# Mutating a minibinder against D,D-heptose 1,7-bisphosphate phosphatase

The target was D,D-heptose 1,7-bisphosphate phosphatase from the Parcubacteria group.

Target sequence: MTGDKKNRAVFFDRDGVIFAPVKKESSGKQFRETGATRAPYSIAEFLAAGGVMEGAEAVLRALRDRGFLTILATNQPDVGYGHLTREEWERIHAHATSLPFDDMFVCFHGRDDGCDCKKPRPGMLFEAAHKWSIDLTTSYFVGDTESDTGAAKAAGCKSILIDAWYNRDVLSDFKIPHLQDLVKIVR

Starting binder: MAERRYTREELREFLEDYRAFLKDYFDFLRFYGPDPDKLDSRERAELAQYRKEDRQYRAQYRRMRRNLR

Folding the sequences together gives this model.
Amino acid sequence: MTGDKKNRAVFFDRDGVIFAPVKKESSGKQFRETGATRAPYSIAEFLAAGGVMEGAEAVLRALRDRGFLTILATNQPDVGYGHLTREEWERIHAHATSLPFDDMFVCFHGRDDGCDCKKPRPGMLFEAAHKWSIDLTTSYFVGDTESDTGAAKAAGCKSILIDAWYNRDVLSDFKIPHLQDLVKIVR
Amino acid sequence: MAERRYTREELREFLEDYRAFLKDYFDFLRFYGPDPDKLDSRERAELAQYRKEDRQYRAQYRRMRRNLR
């Protein structure tokens, strides 16, 4: 690739953005407050939580129709942490691969593995930018945590945060209540 | 100001619930660690919630021990 043409991209986290989060049930119940969530550990949990977020496919198609590359960039440490097998992870992740993304980048590392790719490090965004000749300065990262906005900042792209109780104090360039609102921001 | 009194059965049931809570909390600590500076915002919020709940369990345990029938 020469570098004469620069593409724009919208990067997406998976869990909490594209996939409905699984409500975490505590074994101890006396003082449990609601709101805790996690990634699915099984296909049954994924489906029970609602699976793919409402409007995800339509948003991806709309952004591609506007000339953006749509790229998944996700930290997936749960296989290495032992919460699920790689096979079960693949069954769940197939629901993302069936969506109209142009590419996917997955970091399987845990927090102490010292990689360059695990968000908030920008390695996946840089890899995508190299592969697809992306101008990160005209691109966006859509996420729900500080890991996502941190990766966007480190890579030099704009951040869009989907509002959630756990990210009230997280700074971002934009904050939207629902994934469907993305088409109002990204032009 | 007046505290209710508790039976030994109520204390036993409380401790079973607390042990179940602690299993989840320690599993979290094993996989994610105790340092909020190494966690993302979702993980930090979950850690804070575990710590708040643990303080509540400890406070309730102390009340039950003081007022055991």

All structures and binding outcomes here were predicted by computer, not measured.

## Around the target's Ser26, Glu33 and Asp144

In round 1, the K52R mutation greatly boosted predicted affinity. The starting binder had not docked convincingly, but now Arg52, on the binder's second helix, lay against the target's Glu33 and formed a salt bridge with it. Arginine reaches farther than lysine and offers more hydrogen-bond donors, which may have suited this carboxylate. The variant became the template, the best design so far and the basis for subsequent mutations.

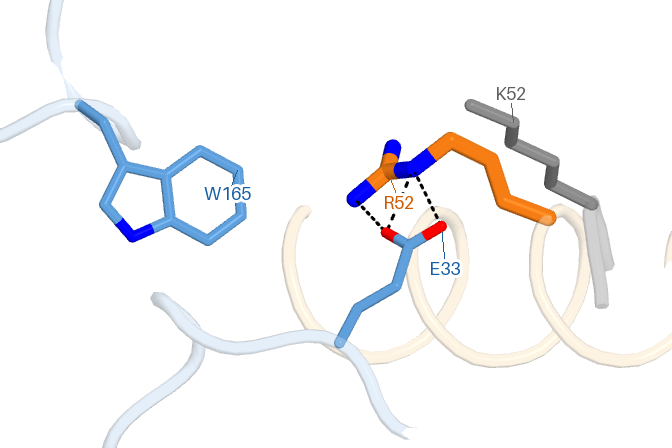
K52R near the target's Glu33 and Trp165, with the old side chain in gray, the new one in orange and target residues in blue. Here and below, any dashes link polar atoms that lie close in one sampled model; the text goes by what most predictions agree on, which may be fewer bonds.

Predicted binding after F21V, in round 2, deteriorated sharply. Phe21, on the binder's first helix, had rested against the target's Ser26, and with valine no reliable complex emerged. The short, branched side chain probably could not fill the space left by the ring.

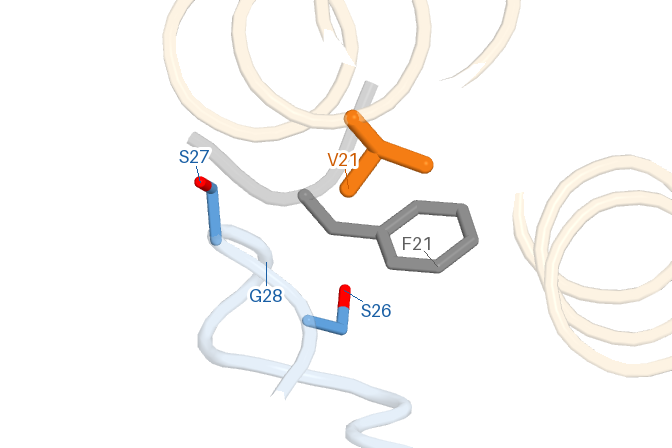
F21V beside the target's Ser26, Ser27 and Gly28.

For R42F in round 3, the model indicated severely impaired binding. Arg42, on the binder's second helix, had formed a salt bridge with the target's Asp144, hydrogen-bonded to the backbone of Asp15 and touched Thr37 and Thr145. Phenylalanine offers neither charge nor hydrogen-bond donors to such a polar patch, which likely explained why the variant found no clear docking position.

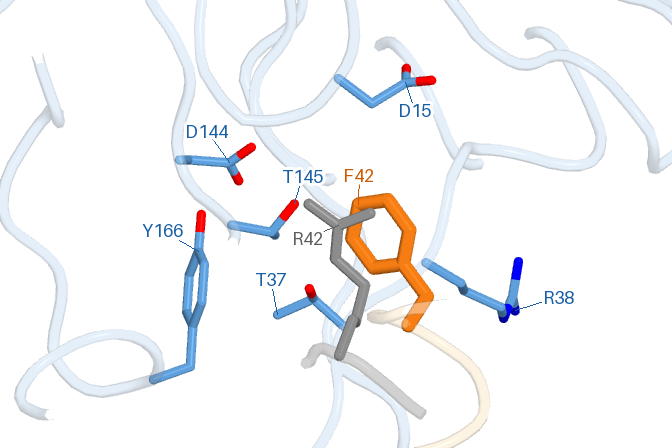
R42F among the target's Asp15, Thr37, Asp144 and Thr145.

Bearing E53I, the binder of round 4 was predicted to bind less strongly. Its Glu53, on the second helix, had hydrogen-bonded to the target's Ser26 and the backbone of Glu33 while lying along Phe31, Arg32 and Glu33. Isoleucine touched the target's Phe31 and Thr34 but could not make those bonds. The binder's Gln49 also lost hold of target Glu33, and its Arg42 left Thr37. Nonpolar contact apparently did not replace the polar network.

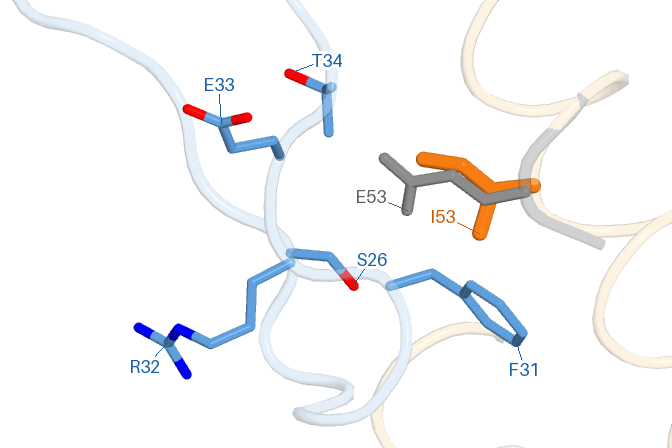
E53I with the target's Ser26 and Phe31 through Thr34.

## Along the target's Lys24 to Glu33 loop and at Tyr81

F31L, in round 5, was predicted to enhance affinity over the template, and it was carried forward. At this first-helix position, the binder's leucine did what its phenylalanine had done, sitting against the target's Tyr81 and bonding to Arg111 through its backbone. A smaller aliphatic side chain may have fitted more comfortably, but the unchanged contacts did not explain the gain.

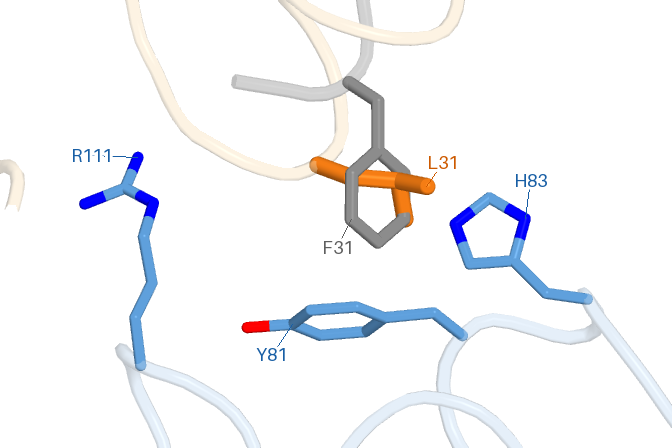
F31L near the target's Tyr81, His83 and Arg111.

The D17W mutation of round 6 badly compromised predicted affinity, leaving no trustworthy pose. Asp17, on the binder's first helix, had nestled against the target's Gly28 and Lys29 and hydrogen-bonded to the backbone of Lys29 and Gln30. A carboxylate is well suited to exposed backbone NH groups, whereas tryptophan cannot accept those bonds and probably crowded the loop.

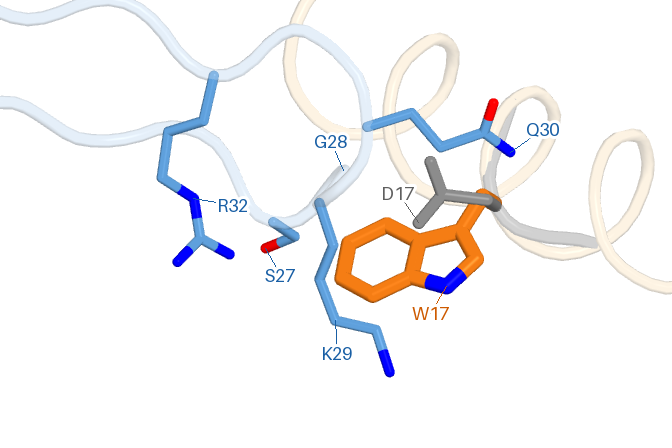
D17W overlaid on the template's pose, beside the target's Gly28, Lys29 and Gln30.

In round 7, modelled binding after D24Y fell steeply. The binder's Asp24, also on the first helix, had hydrogen-bonded to both the side chain and the backbone of the target's Ser27. Tyrosine merely leaned on that serine. The backbone of binder Lys38 gained a bond to target Arg111, but binder Ala20, Leu31 and Gln49 lost contacts with target Ser27, Arg111 and Lys24, respectively. The large ring seemed to have both removed a polar anchor and shifted the fit.

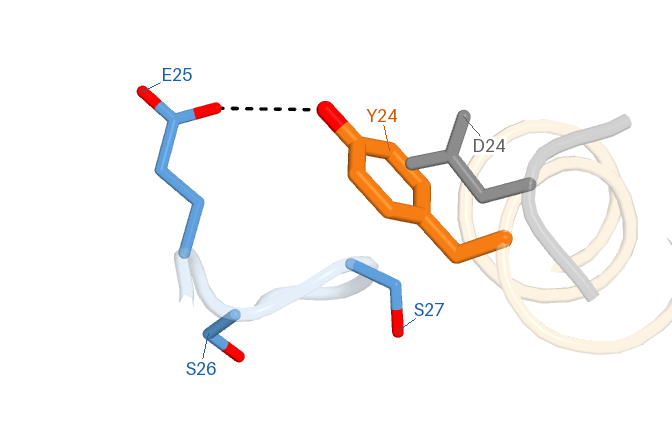
D24Y beside the target's Glu25, Ser26 and Ser27.

The prediction for E53P, in round 8, was impaired binding. Proline still touched the target's Phe31 and Glu33 but lacked the glutamate's hydrogen bonds, and the binder's Tyr50 lost its hold on target Lys24. Proline can also distort a helix, although the similar result with isoleucine pointed to the missing polar tip as a shared cause.

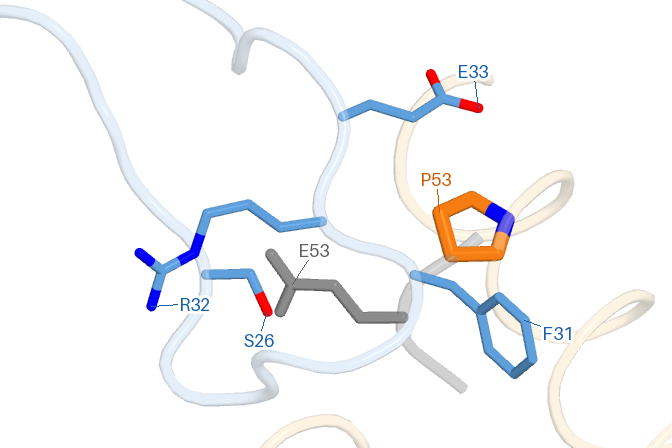
E53P with the target's Ser26, Phe31, Arg32 and Glu33.

With D24S in round 9, the binder was expected to bind less strongly. Serine kept the hydrogen bonds to the target's Ser27 and added contact with Ser26, while the binder's Tyr50 moved from target Lys24 to Ser26. The penalty was milder than with tyrosine, suggesting that a small polar residue was a partial substitute and that aspartate's charge or geometry contributed something more.

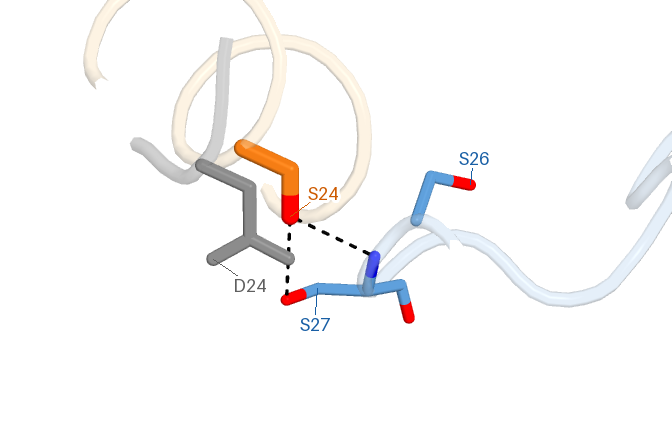
D24S beside the target's Ser26 and Ser27.

R52K, in round 10, was predicted to reduce affinity drastically relative to the template. Returning to lysine undid the first mutation, and the well-defined complex disappeared along with the salt bridge to the target's Glu33, even with binder Leu31 in place. Positive charge alone was evidently not enough in the model.

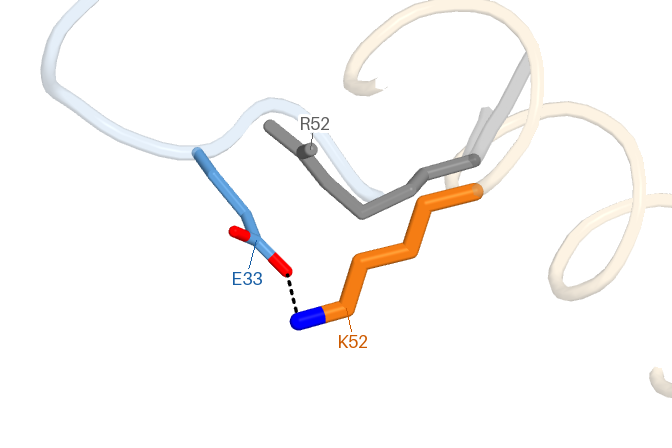
R52K next to the target's Glu33.

## At the target's Tyr81, Gln30, Phe31 and Arg111

The L31I mutation in round 11 raised predicted affinity and entered the template. Like leucine, the binder's isoleucine touched the target's Tyr81 and bonded to Arg111 through its backbone. Elsewhere, binder Glu46 lost its salt bridge with target Lys24, and binder Glu53 came close to the like-charged target Glu33. Neither change looked helpful, so the contacts again left the improvement unexplained.

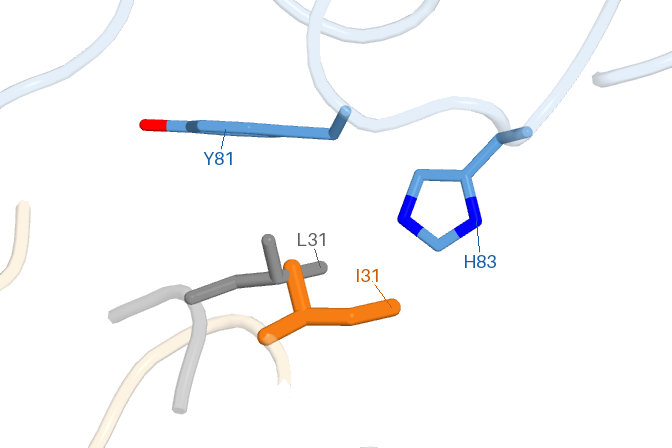
L31I near the target's Tyr81 and His83.

Computed binding after F14W/Y32F, in round 12, worsened greatly, and no credible pose remained. On the binder's first helix, Phe14 had touched the target's Gln30, while Tyr32 had lain against Tyr81, hydrogen-bonded to His83 and bonded to Arg111 through its backbone. The larger tryptophan or the missing tyrosine hydroxyl could have been responsible, since neither mutation was tried alone.

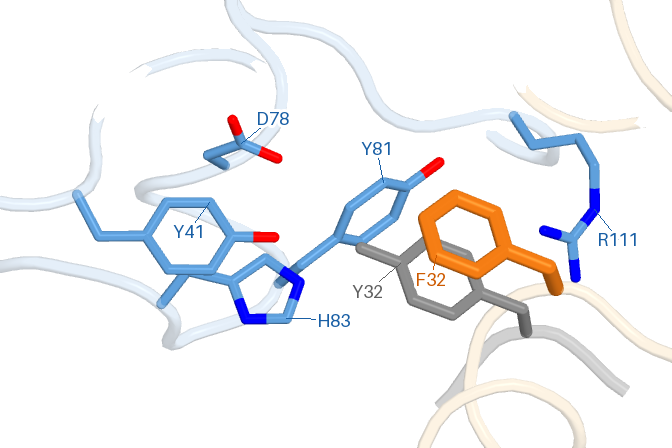
Y32F among the target's Asp78, Tyr81, His83 and Arg111.

For Y57F in round 13, the model forecast much poorer binding. Both rings, on the binder's second helix, rested against the target's Gln30 and Phe31, so local contacts did not account for the drop. Farther away, binder Lys38, Ser41 and Glu46 gained polar links to target Arg111, Glu146 and Lys24, while binder Phe21, Gln49 and Glu53 lost contacts with target Ser26, Gly35 and Phe31. The tyrosine hydroxyl may have helped indirectly to seat the binder against the loop.

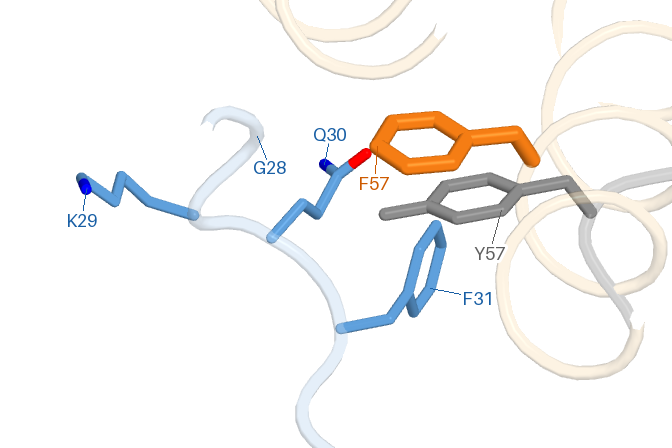
Y57F beside the target's Gly28, Lys29, Gln30 and Phe31.

Carrying K38R/Q56M, the binder of round 14 was predicted to bind more weakly. Lys38, in the loop between its helices, had only grazed the target's Arg111. Arginine formed a salt bridge with target Asp112 but also brought positive charge close to Arg111. On the binder's second helix, Met56 touched target Phe31 as glutamine had, and Glu53 no longer had its like-charge encounter with target Glu33. Repulsion from Arg111 was a plausible cost, but the two mutations could not be judged separately.

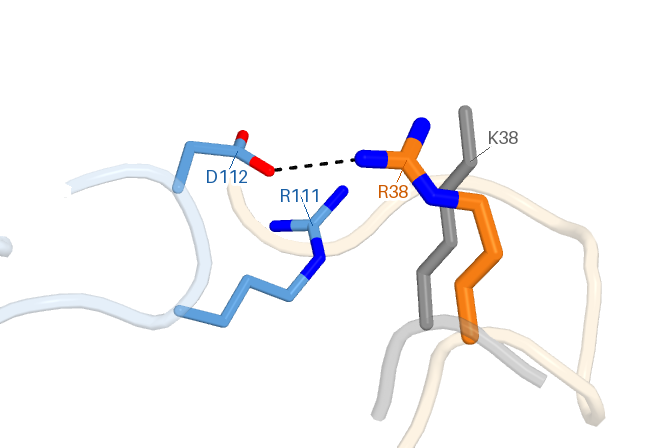
K38R near the target's Arg111 and Asp112.

## From the target's Lys24 and Ser27 to Trp165 and Tyr166

D24H/R52H, in round 15, was predicted to leave affinity far below the template's, with no dependable docking. It replaced both the aspartate that gripped the target's Ser27 and the arginine that paired with its Glu33. Histidine is bulkier than aspartate, shorter than arginine and usually neutral, so it probably served neither role well. Both positions had been sensitive on their own, and either could have caused the loss.

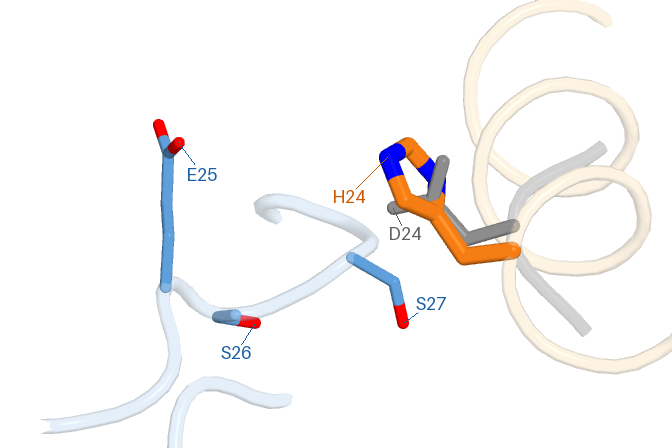
D24H beside the target's Glu25, Ser26 and Ser27.

The A45F/Q60H mutations of round 16 increased predicted affinity, and both joined the template. On the binder's second helix, Ala45 had scarcely reached the target's Ala36, whereas phenylalanine settled against Gly35, Ala36, Trp165 and Tyr166. Binder His60 kept glutamine's contact with target Phe31 and added a hydrogen bond to Gln30.

The binder's Asp40 also came to touch target Thr145, and its Ser41 gained hydrogen bonds to Glu146 and Tyr166. In exchange, binder Tyr32 and Gln49 lost bonds to target His83 and Lys24, and Asp24 sat less snugly on Ser27. Filling space beside aromatic residues and adding a hydrogen bond were both plausible benefits, so neither mutation could take sole credit.

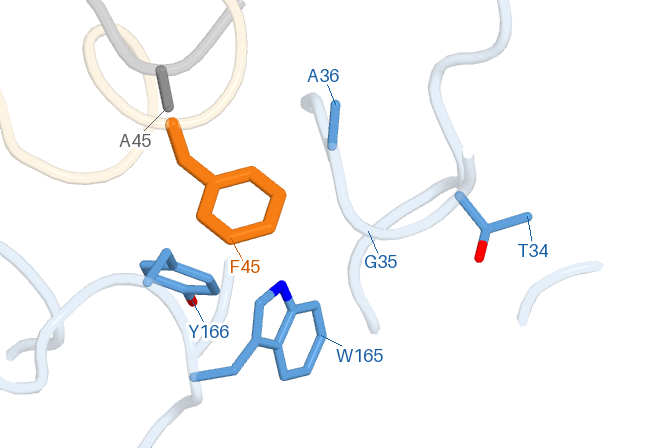
A45F among the target's Gly35, Ala36, Trp165 and Tyr166.

Predicted binding after E46Y, in round 17, declined severely. In this template, Glu46 on the binder's second helix had touched the target's Lys24 and Ala36 and once again formed a salt bridge with Lys24. With tyrosine, the model could not place the binder reliably, perhaps because a bulky neutral ring had replaced the lysine's charge partner.

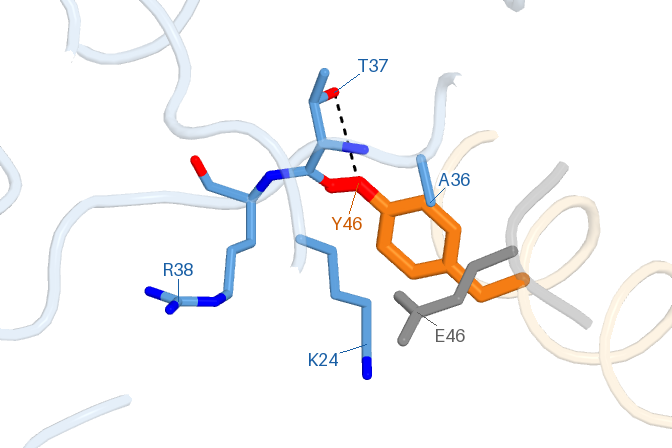
E46Y near the target's Lys24, Ala36, Thr37 and Arg38.

For E53D in round 18, the computed result was greatly impaired binding, with no convincing complex. Aspartate kept the charge but was shorter by a methylene group, and probably could not reach the target's Ser26 and Glu33 backbone while also lying along Phe31 and Arg32. The contacts did not reveal why it cost more than isoleucine or proline had in earlier templates.

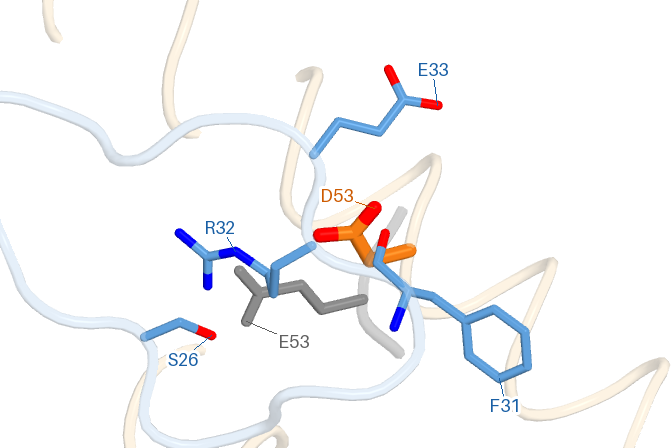
E53D with the target's Ser26, Phe31, Arg32 and Glu33.

## What the target wanted from a binder

The best design came from round 16 and differed from the start by F31I/A45F/K52R/Q60H. It had a confidently modelled interface and far better predicted binding than the starting binder.

Final binder: MAERRYTREELREFLEDYRAFLKDYFDFLRIYGPDPDKLDSRERFELAQYRREDRQYRAHYRRMRRNLR

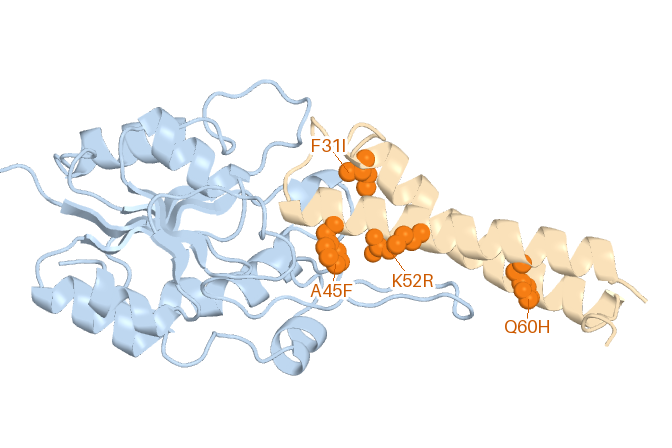
The whole final complex, with the target in pale blue, the binder in pale orange and the side chains that differ from the start as orange spheres.

The predictions favored a binder that held the target's long loop, from Lys24 to Thr37, with precisely sized polar side chains. Binder Asp17 and Asp24 bonded to the loop's backbone, Glu46 paired with target Lys24 and Arg52 with target Glu33, and Glu53 linked target Ser26 to the Glu33 backbone. Beside the loop, binder Arg42 paired with target Asp144. Binder Ser41 and Arg44 at target Glu146, and Gln49 on the loop's backbone, also contributed contacts but were never varied.

For packing, the model preferred phenylalanine at binder position 21 against target Ser26, tyrosine at 57 against target Phe31, and isoleucine over leucine or phenylalanine at 31 against target Tyr81. Binder Phe45, beside target Trp165 and Tyr166, and His60, at target Gln30, were favored as a pair.

The predictions argued against putting aromatic rings at binder positions 17, 24, 42 and 46, shrinking Phe21 or Asp24, and replacing Glu53 with a nonpolar residue. They also warned against changes that looked conservative: lysine for Arg52, aspartate for Glu53 and phenylalanine for Tyr57 each caused a large loss of predicted binding.